# Fitting a nanobody to a YgjP-like metallopeptidase domain

A valine at the end of a helix leaves its backbone open to a hydrogen bond. Beside it lie a short loop and a second helix rich in alanine, and together they form our site on a YgjP-like metallopeptidase domain-containing protein from Eubacteriales. Every structure and binding effect here is computed, and none is measured.

Target: MLRARAKRELPARVAAYAAAMGVTPAGVRITSARTRFGSCNARNSLCFSCYLMANAQPAIDYVIVHELAHIRHKNHSAAFWAEVAKVFPDYRTRRAMLFMPALEKETM

Starting nanobody: EVQLQASGGGLVQAGGSLRLSCAASRSLSDFVYMGWYRQAPGKQRELVASIFISGARSYPDSVKGRFAISRDNAENTVYLQMNSLKPEDTAVYYCNTIGYNGRQFWGQGTQVTVSS

Predicted starting complex, target first:
């Protein structure tokens, strides 16, 4: 359910923010990672955890923009946060909304 | 489908002002981004103002302090207020929107000519 939603919804949303930010990711993959919501590697390929989809849309969009900003800055410098703030000046509020859902048991 | 109608261009003397309008055929809430771009003959198209759905605005240094982007959600219209115009601002101005599905839409250009 979360994985299917992520695969259906995230690629298009990433493309929208990428176009708006003037960056081009090399690719978008969905994972089941529980250690982080997203990543950007040195080749500008993005990964997003399907567990991101359990969050409110403003938080989901923040993670998208966070990873896209890594195309320009492979660190968390002031310049990186300036890129994020160009899209979401309220990024701290959005980040604070994030949560990693608890592991679901099949008996549910 | 999205239609964008840009208007408000014209001839103005240096130091003057113009206000461009971009009317969208649907709610502005359908877009993650709206931008104004310009292109002078023989030059690449350049961004001059942008506004994200969040309300965050951005401008390049060449127009910062002189141009202001705004929107009227009730009229589905985005504006570009251009003040202290210079001959270097002479260009065709285009509006652009990006939907949440990544599709981009462009308006017809409107000519701005600034005489010295």
């Amino acid at each position: 359910m979360l994985r299917a939603r992520a695969k259906r919804e995230l690629p298009a949303r990433v493309a929208a923010y990428a176009a708006a930010m003037g960056v081009t990711p090399a690719g978008v993959r969905i994972t089941s990672a529980r250690t982080r919501f997203g990543s950007c590697n040195a080749r500008n390929s993005l990964c997003f955890s399907c567990y991101l989809m359990a969050n409110a849309q403003p938080a989901i969009d923040y993670v998208i923009v966070h990873e896209l900003a890594h195309i320009r800055h492979k660190n968390h410098s002031a310049a990186f946060w300036a890129e994020v703030a160009k899209v979401f000046p309220d990024y701290r509020t959005r980040r604070a909304m994030l949560f990693m859902p608890a592991l679901e048991k099949e008996t549910m | 489908e999205v239609q964008l109608q840009a208007s408000g261009g014209g001839l103005v003397q240096a130091g003057g002002s113009l206000r461009l309008s971009c009317a969208a055929s649907r709610s502005l809430s359908d877009f993650v981004y709206m931008g104004w771009y310009r292109q002078a003959p023989g030059k690449q198209r350049e961004l001059v103002a942008s506004i994200f759905i969040s309300g965050a605005r951005s401008y390049p240094d060449s127009v910062k302090g002189r141009f202001a982007i705004s929107r009227d959600n009730a009229e589905n219209t985005v504006y570009l207020q251009m003040n202290s115009l210079k001959p270097e601002d002479t260009a065709v101005y285009y509006c652009n929107t990006i939907g949440y599905n990544g599709r981009q839409f462009w308006g017809q250009g409107t000519q701005v000519t600034v005489s010295s």

Numbering runs sequentially along each chain rather than by an antibody scheme. The binder's V32 and Y33 in CDR1, with I98 and Y100 in CDR3, rest on the target helix spanning R13 to A20. In CDR2, F52 bridges target A20 and V87, S54 hydrogen-bonds to the V87 backbone, and A56 meets target P89. Each mutant is compared with the parent sequence, meaning the best design so far.

## 1. Position 102

How would you classify the predicted effect of G102A on affinity: enhancing, neutral or detrimental?

Result: Enhancing. This CDR3 glycine only grazes target A12, A15 and A16, whereas alanine settles against A15 and A16. Its methyl group probably fills a small nonpolar gap and may also stiffen the loop. G102A enters the parent sequence.

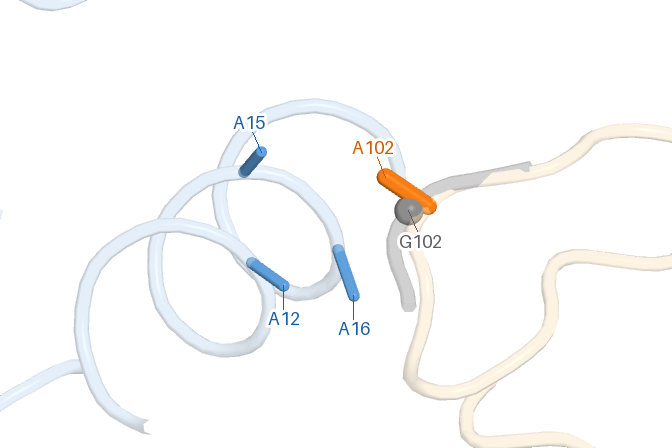
G102A near target A12, A15 and A16, with the old side chain gray, the new one orange and target residues blue. The close-ups each come from a single predicted structure, whose polar contacts are dashed; the discussion ignores those that don't recur across predictions.

## 2. Position 33

In the prediction, does Y33D help, hurt or do neither?

Result: It hurts badly. The tyrosine covers target A20, and with aspartate the mutant has no dependable placement on the target. A short, charged side chain is probably a poor partner for an alanine methyl group. Y33 stays.

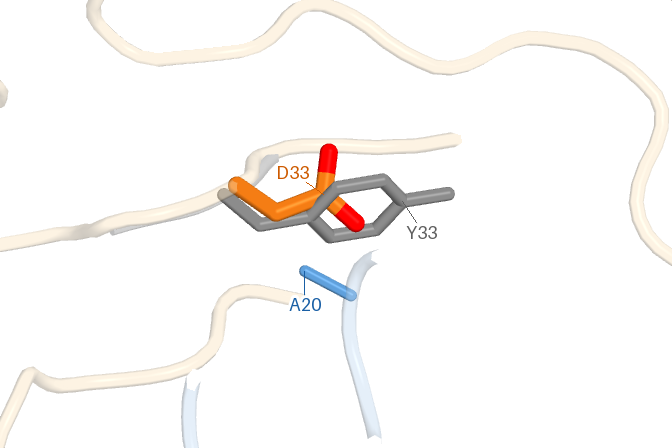
Y33D beside target A20.

## 3. Position 54

If the binder carried S54T, would its predicted binding get stronger?

Result: No, it would weaken. Threonine keeps serine's hydrogen bond to the target V87 backbone and its contact with F88, so the contacts do not explain the loss. The extra methyl group may be awkward to accommodate. We keep serine.

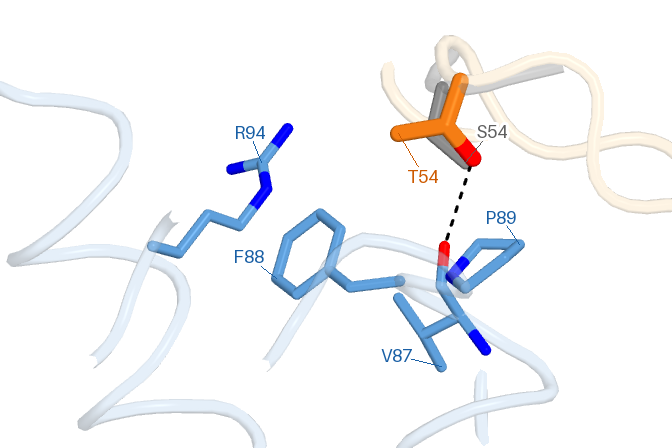
S54T among target V87, F88, P89 and R94.

## 4. Positions 52 and 100

Would the F52I and Y100L mutant be expected to bind less well than the parent sequence?

Result: Yes, far less well. Leucine still meets target R13 and Y17, and isoleucine retains A20 and V87 but loses K86. CDR2 also shifts: binder S54 moves its hydrogen bond from the V87 backbone to that of K86 and leaves F88, while A56 leaves P89. The smaller residue at 52 may unsettle the loop, but we cannot separate the edits. Both are dropped.

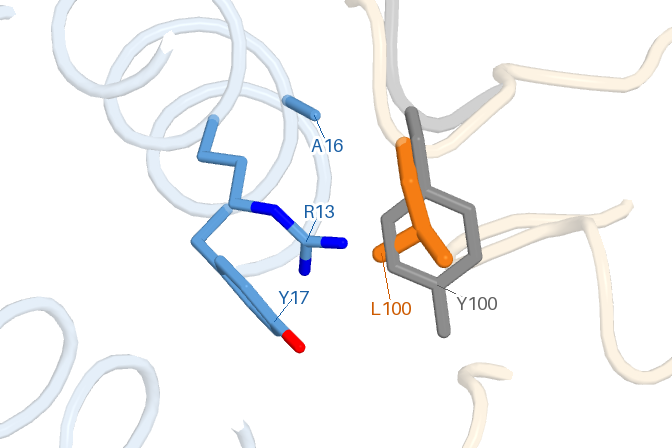
Y100L near target R13, A16 and Y17.

## 5. Position 100

What happens to modelled binding if we go with Y100M?

Result: It is roughly unchanged. Tyrosine lies against target R13 and Y17, while methionine merely brushes A12, R13 and A16. Losing that packing costs little, which suggests that a ring is not essential here. The parent sequence keeps tyrosine.

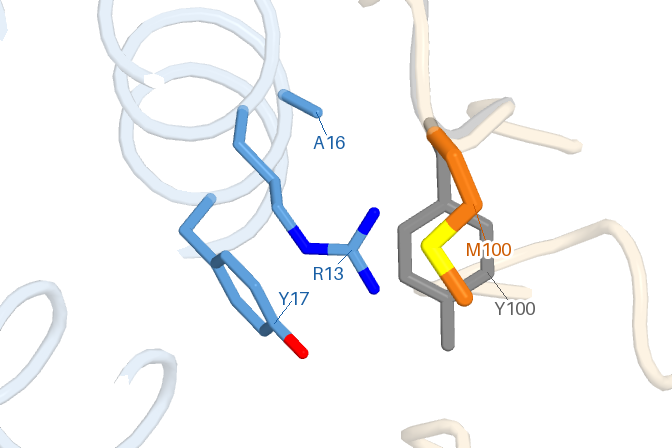
Y100M beside target R13, A16 and Y17.

## 6. Position 54

Is the computed effect of S54I on affinity enhancing, neutral or detrimental?

Result: Strongly detrimental. Isoleucine still touches target F88 but has no hydroxyl to bond with the V87 backbone. Since threonine keeps that bond and also falls short, the position appears to want both a hydroxyl and a small size. Serine remains.

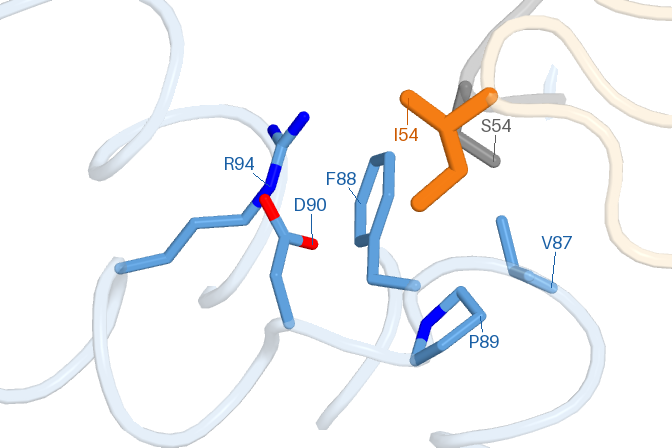
S54I among target V87, F88, P89, D90 and R94.

## 7. Positions 99 and 101

How do you rate G99A with N101S: predicted to help, to hurt or to be neutral?

Result: The pair helps. Before and after, binder residue 99 only skims target A16 and residue 101 only skims A12, so no new contact accounts for the gain. A better-shaped CDR3 is one possibility, and neither edit can claim the credit alone. Both join the parent sequence.

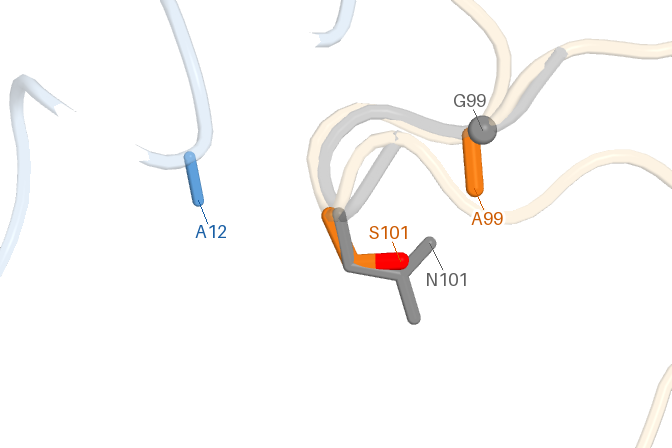
G99A and N101S near target A12.

## 8. Positions 56 and 100

With A56L and Y100Q, would we expect the binder to hold more tightly?

Result: No, it would be much weaker. In the parent sequence, A56 rests on target P89 and Y100 on R13 and Y17; the mutant finds no reliable binding position. Leucine may crowd the proline, or glutamine may be too polar for its patch. Neither is kept.

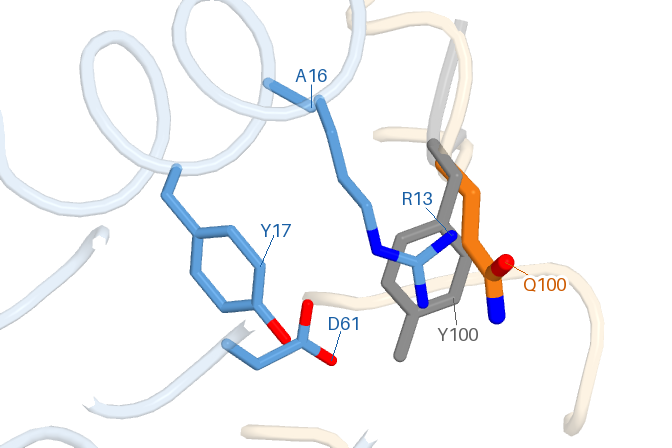
Y100Q, with the mutant laid onto the earlier design's pose, near target R13, A16, Y17 and D61.

## 9. Positions 54 and 98

Is the S54G and I98K mutant predicted to bind less well than the parent sequence?

Result: Yes, by a wide margin, and its place on the target becomes uncertain. Glycine removes the hydroxyl that bonds to target V87. Lysine brings a charge to where isoleucine covers target A16, A19 and A20, which offer nothing to neutralize it. Either could be responsible, and both are discarded.

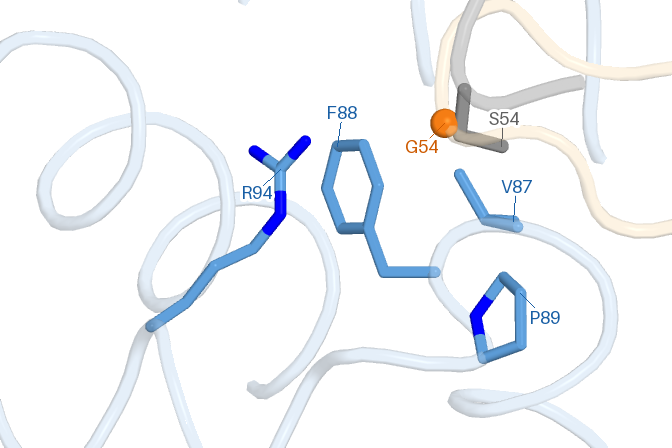
S54G near target V87, F88, P89 and R94.

## 10. Positions 100 and 101

What becomes of predicted binding with Y100F and S101I?

Result: Nothing much changes. Phenylalanine meets target R13 and Y17 as tyrosine does, and isoleucine, like serine, hardly reaches A12. Binder A102 trades target A16 for A12. The tyrosine hydroxyl looks dispensable, though the edits could offset each other. The parent sequence stands.

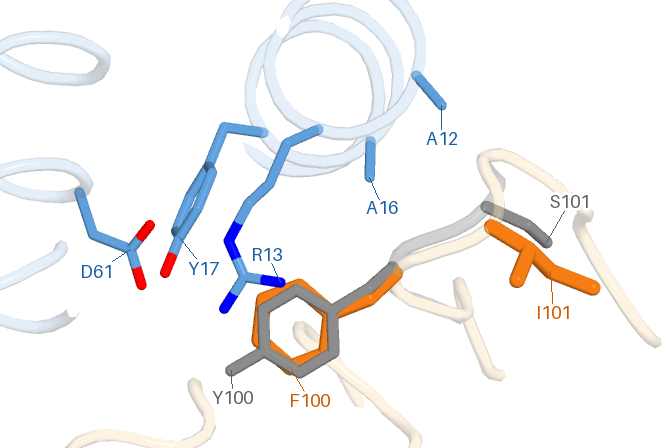
Y100F and S101I near target A12, R13, A16, Y17 and D61.

## 11. Positions 33 and 52

Would you class Y33N with F52Y as enhancing, neutral or detrimental to modelled affinity?

Result: Highly detrimental. Asparagine still touches target A20, and the new tyrosine keeps phenylalanine's contacts with A20 and V87 while adding a hydrogen bond to the A20 backbone. The contacts alone do not explain the drop. Perhaps burying polar groups on this nonpolar patch costs more than the bond repays. We take neither edit.

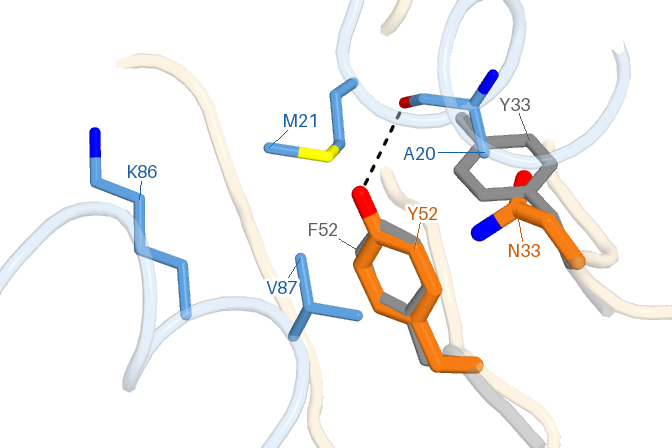
F52Y and Y33N around target A20, M21, K86 and V87.

## 12. Positions 52 and 56

Are F52M and A56F together expected to help, hurt or make no difference?

Result: They hurt greatly. Methionine preserves the contacts with target A20 and V87, but the ring at 56 lies on K86 instead of P89, and binder I98 loses target A20. The bulky ring may displace the binder, or flexible methionine may support it less well. F52 and A56 stay.

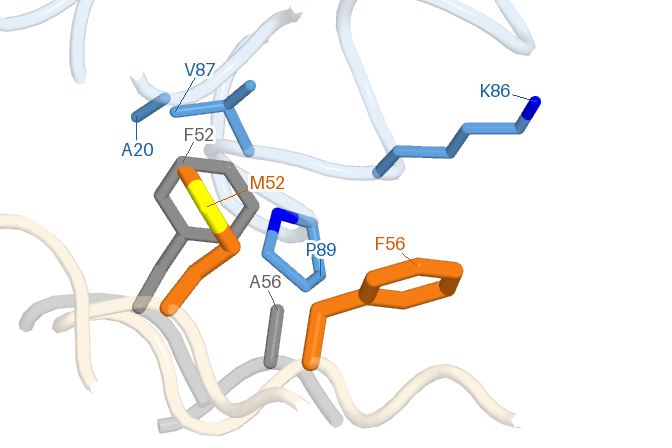
F52M and A56F among target A20, K86, V87 and P89.

## 13. Positions 33 and 99

If the binder carried Y33M and A99W, would computed binding strengthen?

Result: No, it would weaken sharply. Y33 covers target A20 and A99 sits at the fringe of A16, but the mutant cannot be placed with any certainty. Tryptophan may not fit where glycine and alanine do, and methionine lacks tyrosine's flat face. Both edits are set aside.

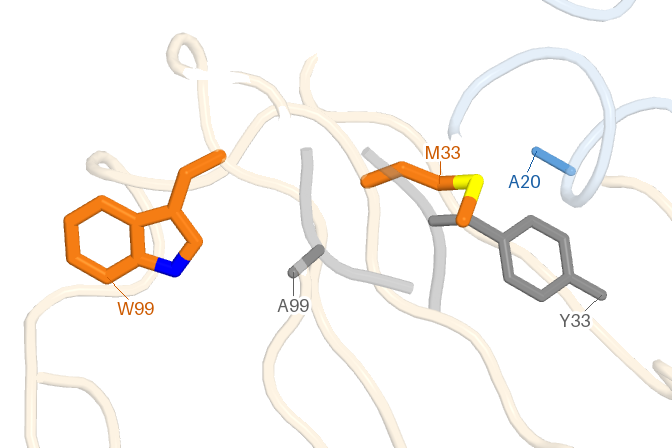
Y33M and A99W near target A20.

## 14. Position 101

Should we expect the S101L mutant to bind less well than the parent sequence?

Result: Yes, much less well. Serine scarcely meets target A12, whereas leucine presses against it and forms a hydrogen bond between the two backbones. Meanwhile binder Y100 loses target Y17, and A102 loses A16. Isoleucine is tolerated here alongside Y100F, so size alone is an unlikely cause; leucine may pull CDR3 out of position. S101 remains.

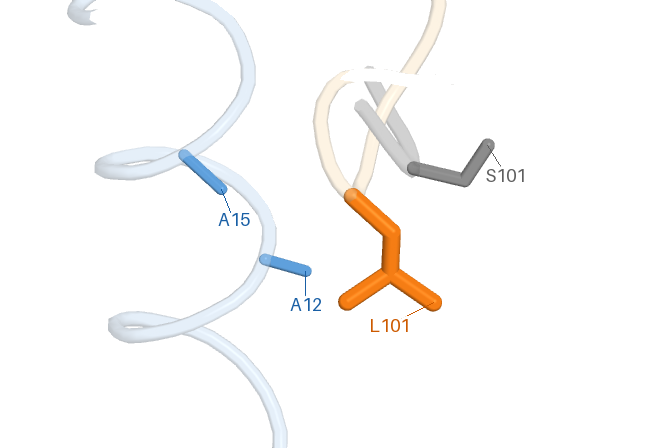
S101L beside target A12 and A15.

## 15. Positions 58 and 100

What does predicted binding do if we choose S58N and Y100F?

Result: It improves. S58 has no lasting contact with the target, but asparagine reaches K86, lying against it and hydrogen-bonding to its backbone. Binder A56 gains target V87, and F100 keeps the contacts with R13 and Y17. The new CDR2 contacts are a plausible cause, although neither edit is tested alone. Both enter the parent sequence.

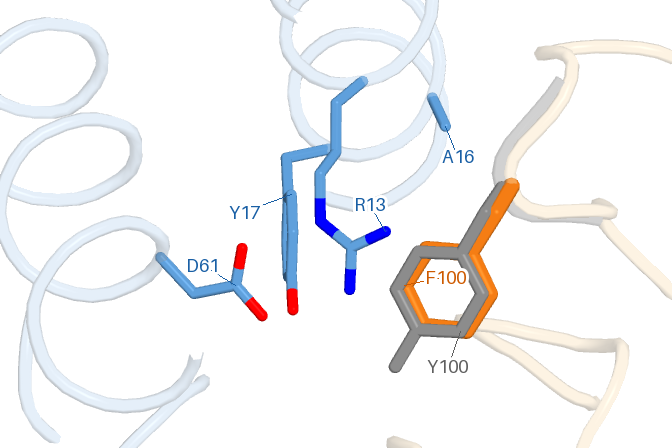
Y100F near target R13, A16, Y17 and D61.

## 16. Positions 54 and 56

Is the predicted effect of S54T with A56P enhancing, neutral or detrimental?

Result: Severely detrimental. Threonine keeps the bond to target V87 and the contact with F88. Proline holds P89 but exchanges V87 for K86, and binder N58 loses its hydrogen bond to the K86 backbone. S54T is already unfavorable alone, and proline may add to that by distorting CDR2. Neither is adopted.

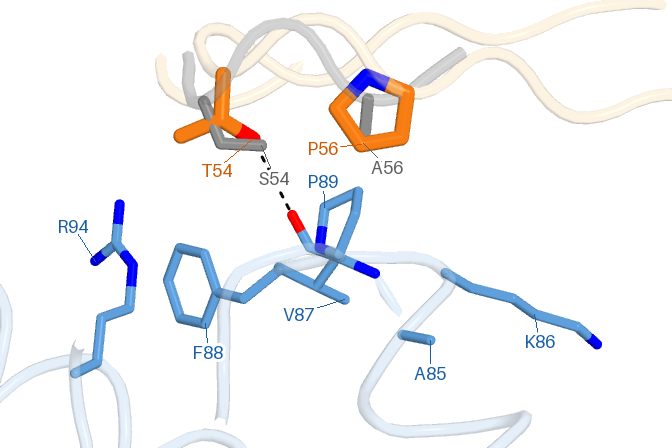
S54T and A56P among target A85, K86, V87, F88, P89 and R94.

## What this target wants

The best design is mutant 15, carrying S58N, G99A, Y100F, N101S and G102A. It is predicted to bind far better than the starting nanobody, with a confidently modelled interface.

Final nanobody: EVQLQASGGGLVQAGGSLRLSCAASRSLSDFVYMGWYRQAPGKQRELVASIFISGARNYPDSVKGRFAISRDNAENTVYLQMNSLKPEDTAVYYCNTIAFSARQFWGQGTQVTVSS

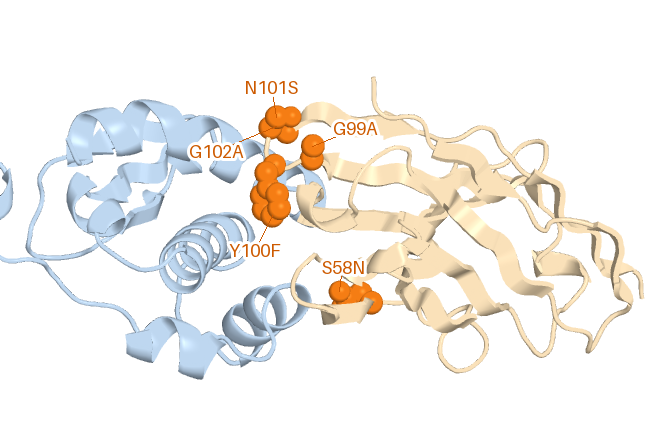
The final complex, with the target pale blue, the binder pale orange and side chains that differ from the start as orange spheres.

On the target's alanine-rich helix, the predictions favor nonpolar cover: binder V32 on A16 and Y17, Y33 on A20, I98 on A16, A19 and A20, and A102 on A15 and A16. Binder F52 bridges to target K86 and V87. Position 100 accepts tyrosine, phenylalanine or methionine, and alanine at 99 with serine at 101 is favored as a pair.

Around target K86 to P89, they favor compact side chains and hydrogen bonds to the backbone: serine at binder position 54 for V87, asparagine at 58 for K86, and alanine between them at 56.

They argue against aspartate at 33, threonine or isoleucine at 54, and leucine at 101. Replacing F52, enlarging A56, and placing lysine at 98 or tryptophan at 99 also look risky, though that evidence comes only from paired edits. An added hydrogen bond is no guarantee of a predicted gain, especially when neighboring contacts are lost.